The target was an HTH MarR-type domain-containing protein from Streptomycetaceae, possibly one domain of it: MNTPVDRSGQHRILSTTASPAVQTAGPGGIFGRLMSITQAHQEVLISLCAQYGLRSCDVDVLALLRRCAEGEGMSPSRLARGVNLTSGGITARIDRLERAGLVVRCQEPRDRRALRVLLTEEGRAMADRLAAETARVQRAALQYVPNQRLRVLDDLLGDLERGIQASQARMGRRA

The starting binder was a 112-residue nanobody (VHH): EVQLVESGGGLVQAGGSLRLSCVASGILAGPDNMAWYRQPPGNERDWVATINDDGTNYADSVKGRFTVSRDNAKNTLYLQMNSLEPEDTATYYCWDDDFRIWGQGTLVTVSS

The two are predicted to dock like this:
Amino acid sequence: MNTPVDRSGQHRILSTTASPAVQTAGPGGIFGRLMSITQAHQEVLISLCAQYGLRSCDVDVLALLRRCAEGEGMSPSRLARGVNLTSGGITARIDRLERAGLVVRCQEPRDRRALRVLLTEEGRAMADRLAAETARVQRAALQYVPNQRLRVLDDLLGDLERGIQASQARMGRRA
Amino acid sequence: EVQLVESGGGLVQAGGSLRLSCVASGILAGPDNMAWYRQPPGNERDWVATINDDGTNYADSVKGRFTVSRDNAKNTLYLQMNSLEPEDTATYYCWDDDFRIWGQGTLVTVSS
Repeated sequence: MNTPVDRSGQHRILSTTASPAVQTAGPGGIFGRLMSITQAHQEVLISLCAQYGLRSCDVDVLALLRRCAEGEGMSPSRLARGVNLTSGGITARIDRLERAGLVVRCQEPRDRRALRVLLTEEGRAMADRLAAETARVQRAALQYVPNQRLRVLDDLLGDLERGIQASQARMGRRA
Repeated sequence: EVQLVESGGGLVQAGGSLRLSCVASGILAGPDNMAWYRQPPGNERDWVATINDDGTNYADSVKGRFTVSRDNAKNTLYLQMNSLEPEDTATYYCWDDDFRIWGQGTLVTVSS
């Protein structure tokens, strides 16, 4: 089932881990588990953001802007790269957030042709509220893992990330 | 809570036209990734058309006859259906891909 937009069937990726031994490859292996965890977490985030009438991408833009110093903001192009959207996609997103009263466009003080996007007071409050709610949900999920094991898990995920990045670099050099 | 409500269905003769509407409520930053599906009597739900910020896309069976559009200020998705055929008879559903919700549907009957 590979239609362009088929949400009726949901993801068909199944976790097949049935043994205490860890599978290293395939649908029931480590990458299959990572995909299952990511999908489940994404569903929680969608539900959380929906309580505020916002999409996950909306919240990502607000979170990115919230990390800026007060009054600093970001250009539309920096935002696009930060949330992995096209220039057209970020423009539409900013338009919608501005209509919702969460962001505003401002000209740079010393360059009238340069634009920045800033959080409004309402946008800042929303970003802070959603960050707190997200952290609470994540901490609740992580309480099933003892702190020492969390540190090991974080280290191992870092090793995996570096391995994937190295593989990407090699494939790019071959092209 | 985000909700979708379709309207505009009814009985129409073959060759006729109908315009369906889907009003979304509870969305703060407007609709984005939305779609129309239809469920013919006794069959599964089939994709009809999609609209998002990047454009529109259509199932081959409706291409050239149906047009999807939206009014972001009114949080409303539309489906203009022209040159209707008896095979277009179905309950039409609105779908929001970002919130993963369905509307309750509106029935379209095309008589020969």

The site comprised the target's G53–L54–R55 loop and nearby helical residues, including E43, I46, A50, A92, R96, R99 and A100. The binder's CDR1 lay against the loop and target R96, which was also salt-bridged by binder D53 in CDR2. From CDR3, binder D96 and D98 paired with target R55, binder F99 rested on target A50 and the loop, and binder R100 met target E43 and I46.

Numbering is sequential along each chain and follows no antibody scheme. Nothing was made or tested: all structures and outcomes were computed. Each design was built on and compared with the current lead, initially the starting nanobody.

The first design, L28→Y in CDR1, was predicted to destabilize the complex greatly. The leucine had nestled against target G53, L54 and A100, with its main chain hydrogen-bonded to that of G53. The tyrosine variant had no reliable pose, so its contacts were unknown; a larger ring with a polar tip may have suited this nonpolar patch poorly.

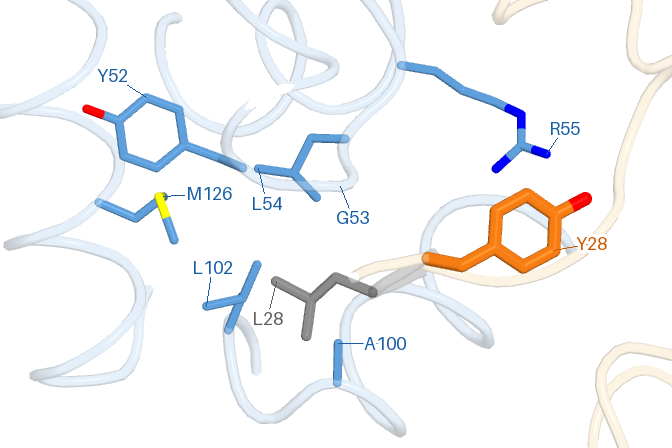
L28→Y laid onto the earlier pose near target G53, L54 and A100, with the old side chain gray, the new one orange and target residues blue. Only one of the repeated predictions is pictured each time, with dashes for its possible hydrogen bonds; the description keeps to bonds found in a majority of the models.

With A29→I in CDR1 and D96→P in CDR3, the nanobody was modelled as a far weaker binder. Binder A29 had rested on target R96 and hydrogen-bonded to it through the backbone, while binder D96 had paired with target R55. The model could not place the variant with confidence. Added bulk, lost charge or proline's rigidity could each have been responsible.

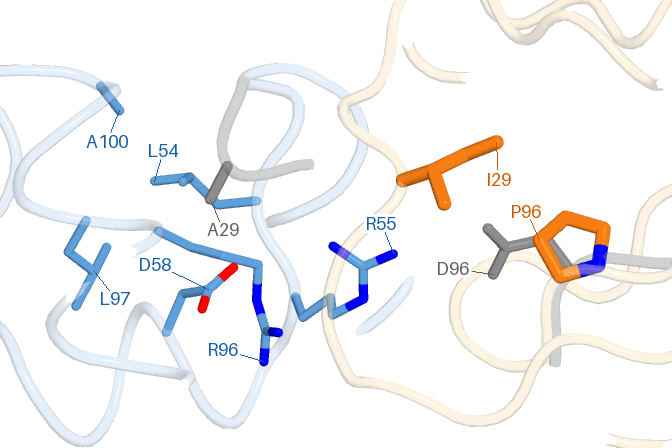
A29→I and D96→P overlaid on the earlier pose, with target R55, D58 and R96.

P31→E in CDR1 worsened predicted affinity. The proline had only grazed target R55 and R96, and although glutamate might seem a natural partner for them, no dependable pose emerged. Proline restricts the backbone, so its value may have lain in shaping the loop.

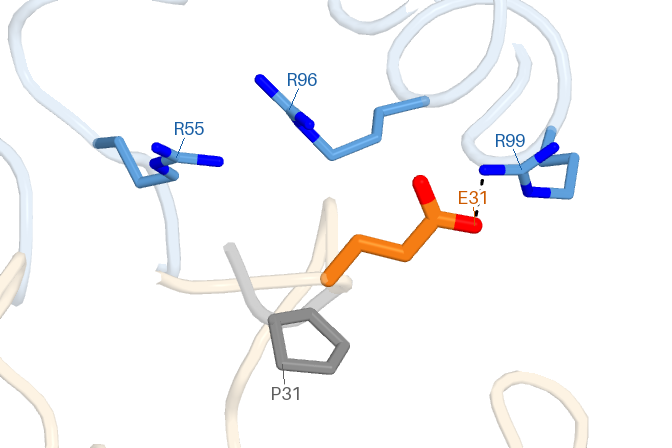
P31→E beside target R55, R96 and R99.

The design combining A29→S and D32→S in CDR1 was predicted to outperform the current lead. Binder S29 stayed against target R96 and, in place of alanine's hydrogen bond to it, bonded to target D58 and, backbone to backbone, to target G53. Binder S32 gave up the aspartate's salt bridges with target R93 and R96, but still lay against R55 and R96 and hydrogen-bonded to the latter. A potentially repulsive approach of framework R70 to target R96 also disappeared. Small polar groups seemed to fit here, though neither substitution could be credited separately. Both were carried forward.

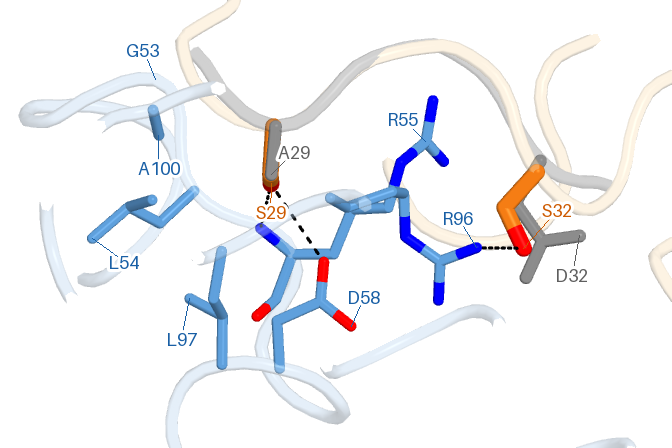
A29→S and D32→S among target G53, R55, D58 and R96.

Introduced into this new lead, L28→Y was computed to make the complex much less stable. The leucine had still been seated on target G53, L54 and A100, and the tyrosine variant again lacked a credible pose. The two serines had evidently not made the ring acceptable.

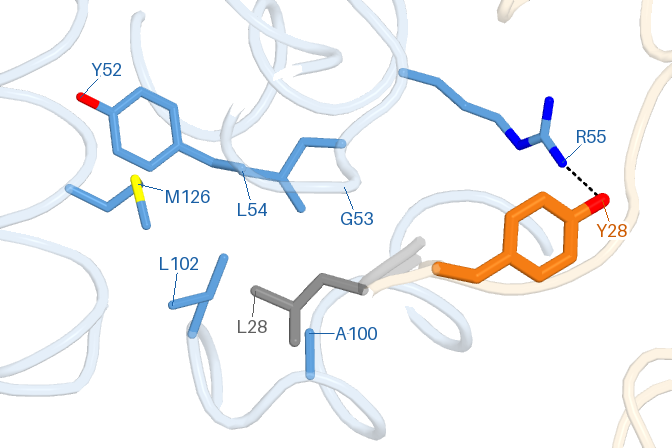
L28→Y near target G53, L54 and A100.

A design carrying L28→Y, S29→G and P31→E appeared in the model to bind far more weakly. It replaced the leucine on the nonpolar patch, the serine bonded to target D58 and the proline beside target R55 and R96, and its placement was uncertain. Since the tyrosine and glutamate had each been unfavorable alone, it said little about glycine.

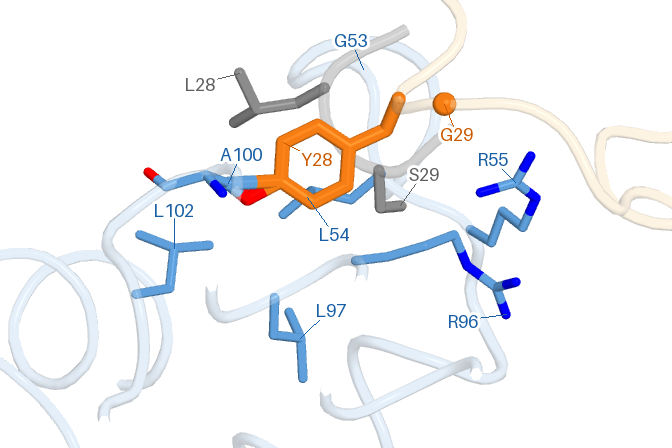
L28→Y and S29→G with target G53, L54, R96 and A100.

With L28→Y, G30→V and P31→E together, predicted affinity fell sharply. Binder G30 had hydrogen-bonded to target R55 through its backbone, and a branched valine might have hindered that approach. With no trustworthy pose and two already unfavorable substitutions alongside it, the valine's own effect remained unknown.

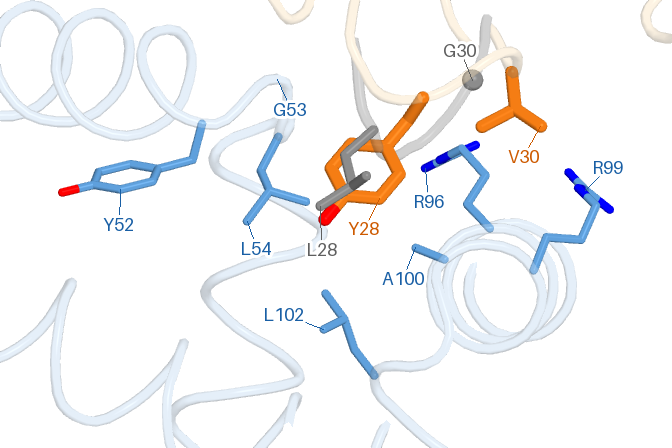
L28→Y and G30→V with target G53, L54, R96 and R99.

S29→Q was predicted to underperform the current lead. Glutamine kept the hydrogen bond to target D58 and the contact with target R96, and also reached target L54 and the backbone of R55. However, serine's main-chain bond to target G53 was gone. The longer side chain may have found its new partners at the expense of how CDR1 sat.

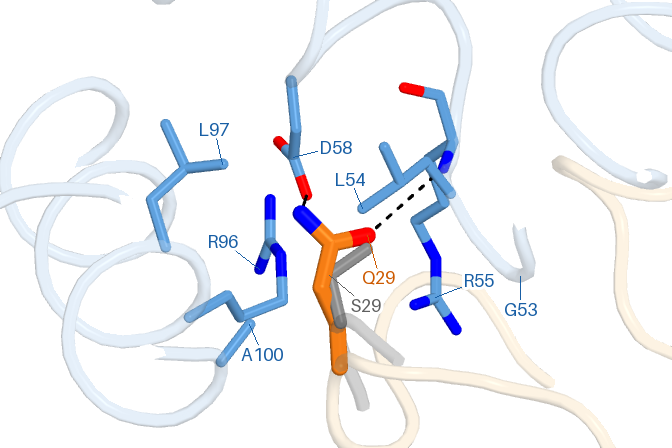
S29→Q among target G53, L54, R55, D58 and R96.

Together, I27→V and S29→D in CDR1 and D97→S in CDR3 stabilized the predicted complex. Binder D29 lost serine's bonds to target G53 and D58, but formed a salt bridge with target R55, bonded to its backbone and lay against target L54 and R96. A short acid plausibly suited the arginine, despite the like charge of target D58 nearby. Binder residue 27 remained at the fringe, and residue 97 had no lasting target contact before or after. All three substitutions entered the lead, their individual contributions unresolved.

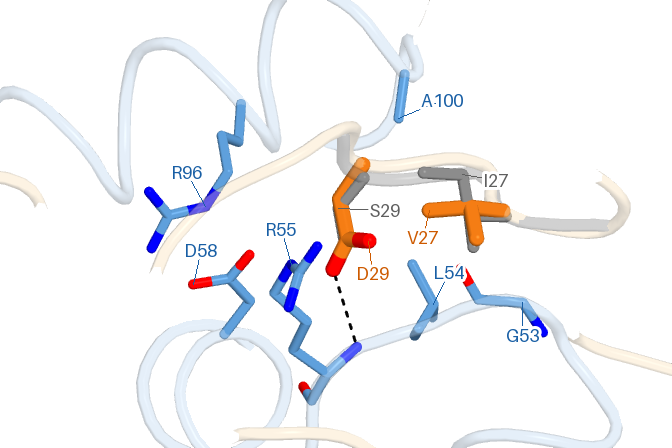
S29→D and I27→V with target G53, R55, D58 and R96.

On this background, L28→Y gave a much weaker predicted binder. This time there was a pose to inspect. Tyrosine retained the leucine's backbone bond to target G53 and its contact with L54, and added packing against G53 and A100. Next door, binder D29 gained a salt bridge with target R99 but lost its packing on L54 and R55 and its bond to the R55 backbone. The ring may therefore have been accommodated only by displacing the neighboring part of CDR1.

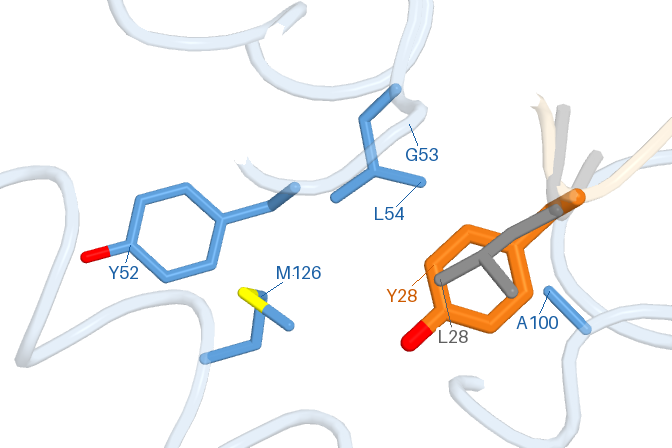
L28→Y with target Y52, G53, L54 and A100.

The combination of L28→D, S32→N and D53→G severely worsened computed affinity, and no convincing pose was found. It put a charge where leucine had touched target L54, enlarged the serine bonded to target R96, and removed the CDR2 aspartate that lay on target A92 and paired with R96. Any of these could have been costly.

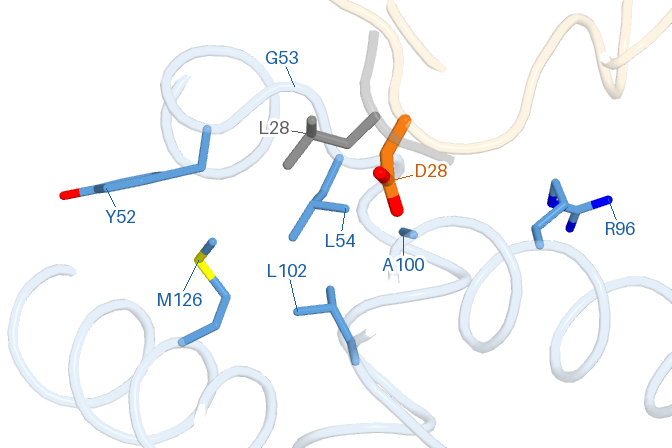
L28→D superimposed on the earlier pose, near target G53, L54 and A100.

A design with D29→E, S32→Q and F99→D was predicted to fall far behind the current lead. Two short CDR1 side chains against target R55 and R96 grew longer, and an acid replaced the CDR3 ring that had covered target A50, L54 and R55. Losing that hydrophobic cover was a plausible cause, but the binding mode was unresolved and the substitutions were not separated.

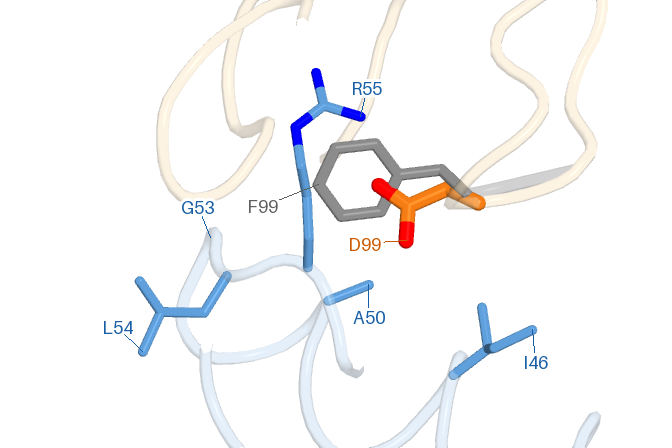
F99→D placed on the earlier pose, with target I46, A50, L54 and R55.

D29→Q destabilized the modelled complex. Glutamine hydrogen-bonded to target D58 and remained against target R96, but gave up the aspartate's contacts with L54 and R55, including the salt bridge. Relieving the like-charge pairing with D58 was apparently not enough, and glutamine had now fared worse than two shorter residues here.

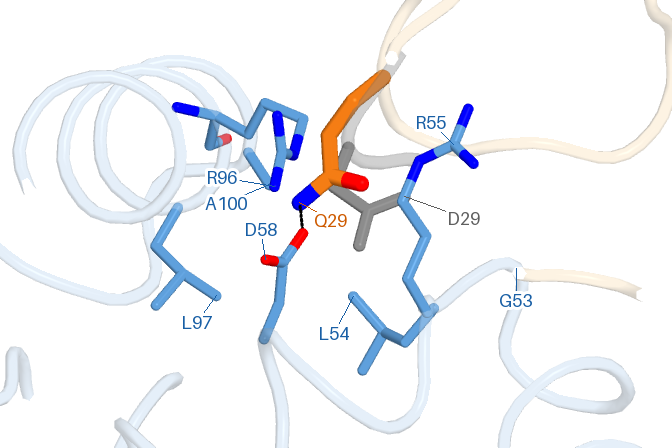
D29→Q beside target L54, R55, D58 and R96.

The D29→G variant was modelled as a stronger binder. The aspartate's contacts with target L54, R55 and R96 vanished, as did its proximity to target D58, and glycine instead made a backbone hydrogen bond to target R99. Charge relief alone seemed an incomplete explanation, since glutamine had offered that too. More likely, glycine's small size and backbone freedom let CDR1 settle better. This design became the current lead.

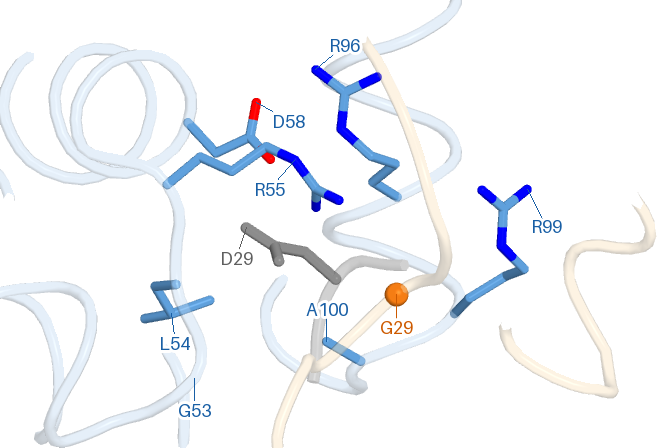
D29→G with target R55, D58, R96 and R99.

With V27→P, predicted affinity dropped steeply. The valine had merely brushed target G53 and R55, so lost contacts hardly explained the result. The variant could not be positioned reliably; proline may have distorted the backbone leading into binder L28.

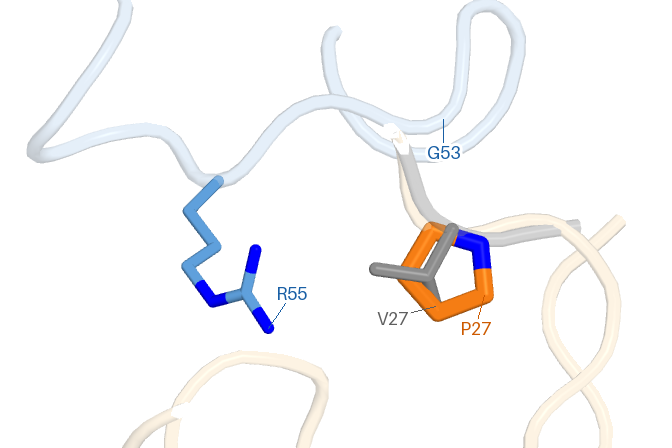
V27→P near target G53 and R55.

G29→F was computed to underperform the current lead by a wide margin. A large ring replaced the glycine whose backbone had bonded to target R99, and no well-defined pose remained. This was consistent with a position that had little tolerance for bulk.

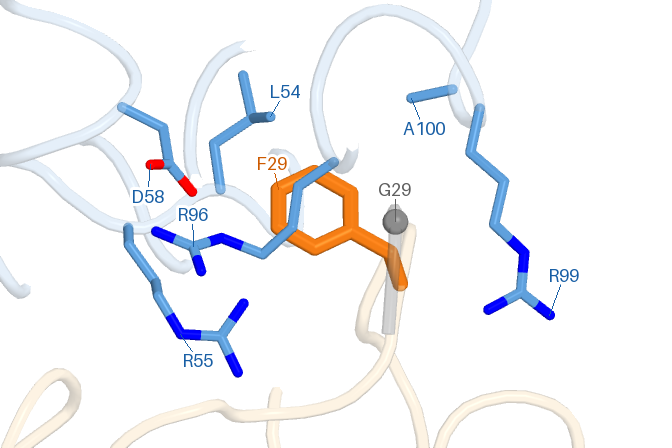
G29→F with target L54, R55, D58, R96 and R99.

Restoring two starting residues, V27→I and S32→D, was predicted to destabilize the complex greatly. Isoleucine skimmed target G53 and R55 just as valine had. Binder D32 formed a salt bridge with target R96, but lost serine's hydrogen bond to it and its packing on R55 and R96. Elsewhere, binder D53 lost its hold on target A92 and R96, and framework N72 left target R99. The two aspartates may have competed for one arginine. The contacts pointed toward position 32, though it was not changed alone.

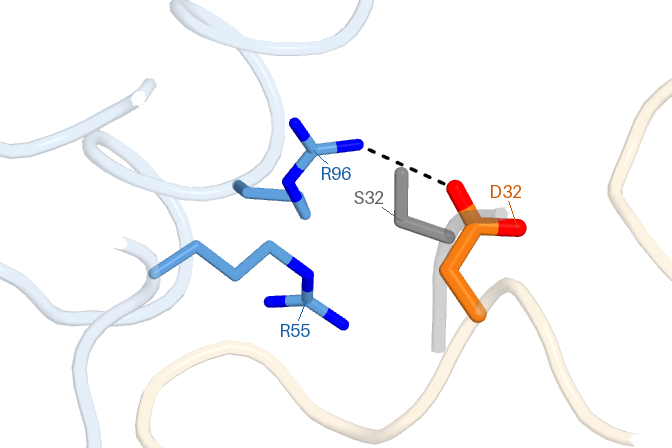
S32→D beside target R55 and R96.

R100→T in CDR3 yielded a weaker predicted binder. The arginine's salt bridge with target E43 in the starting model was already absent from the lead, but it still leaned on target I46, which threonine hardly reached. The arginine's length therefore seemed to matter, presumably by bringing its aliphatic stem onto that nonpolar residue.

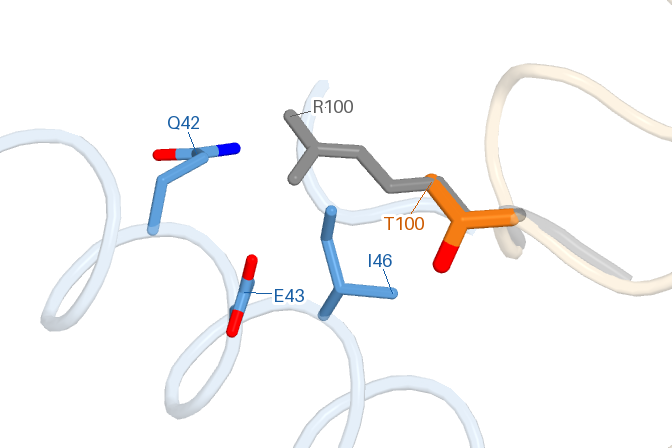
R100→T with target Q42, E43 and I46.

The best design overall was the lead obtained with D29→G, which differed from the start by I27→V, A29→G, D32→S and D97→S: EVQLVESGGGLVQAGGSLRLSCVASGVLGGPSNMAWYRQPPGNERDWVATINDDGTNYADSVKGRFTVSRDNAKNTLYLQMNSLEPEDTATYYCWDSDFRIWGQGTLVTVSS

It was predicted to bind far better than the starting nanobody, with moderate confidence in the modelled interface.

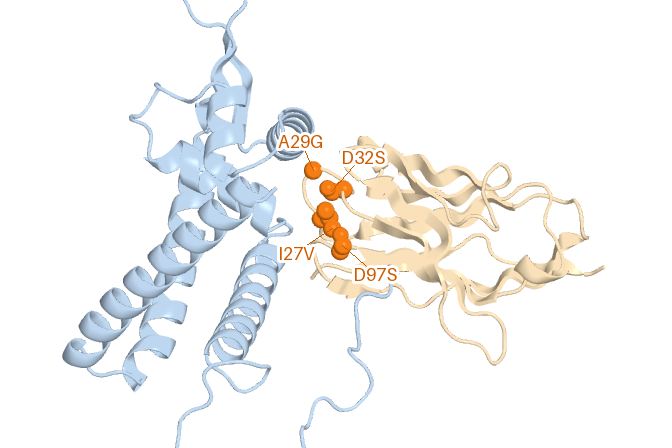
The whole final complex, with the target pale blue, the binder pale orange and side chains that differ from the start shown as orange spheres.

For this target, the predictions favored a compact CDR1 fitted closely to the G53–L54–R55 loop and the helix bearing R96. Leucine was preferred at binder position 28, packing on target G53, L54 and A100 and bonding to the G53 backbone. Glycine did best at binder position 29, with the backbones of G29 and G30 bonding to target R99 and R55 respectively. Proline was worth keeping at 31, and the better designs had a small, neutral serine at 32, hydrogen-bonded to target R96.

Around CDR1, the favored model paired binder D53 with target R96, and binder D96 and D98 with target R55. Binder F99 gave hydrophobic cover to target A50, L54 and R55, while framework V2 and N72 rested on target A50 and R99. None of these binder positions was varied alone, so their importance was inferred mainly from contacts. At binder position 100, the long arginine reaching target I46 was preferred to threonine.

The predictions argued against tyrosine at binder position 28, glutamine or phenylalanine at 29, proline at 27, glutamate at 31 and, less certainly, aspartate at 32. Although the site was rich in arginine, adding acids to CDR1 was no dependable route to better predicted binding, and a new contact was worth judging by what it displaced.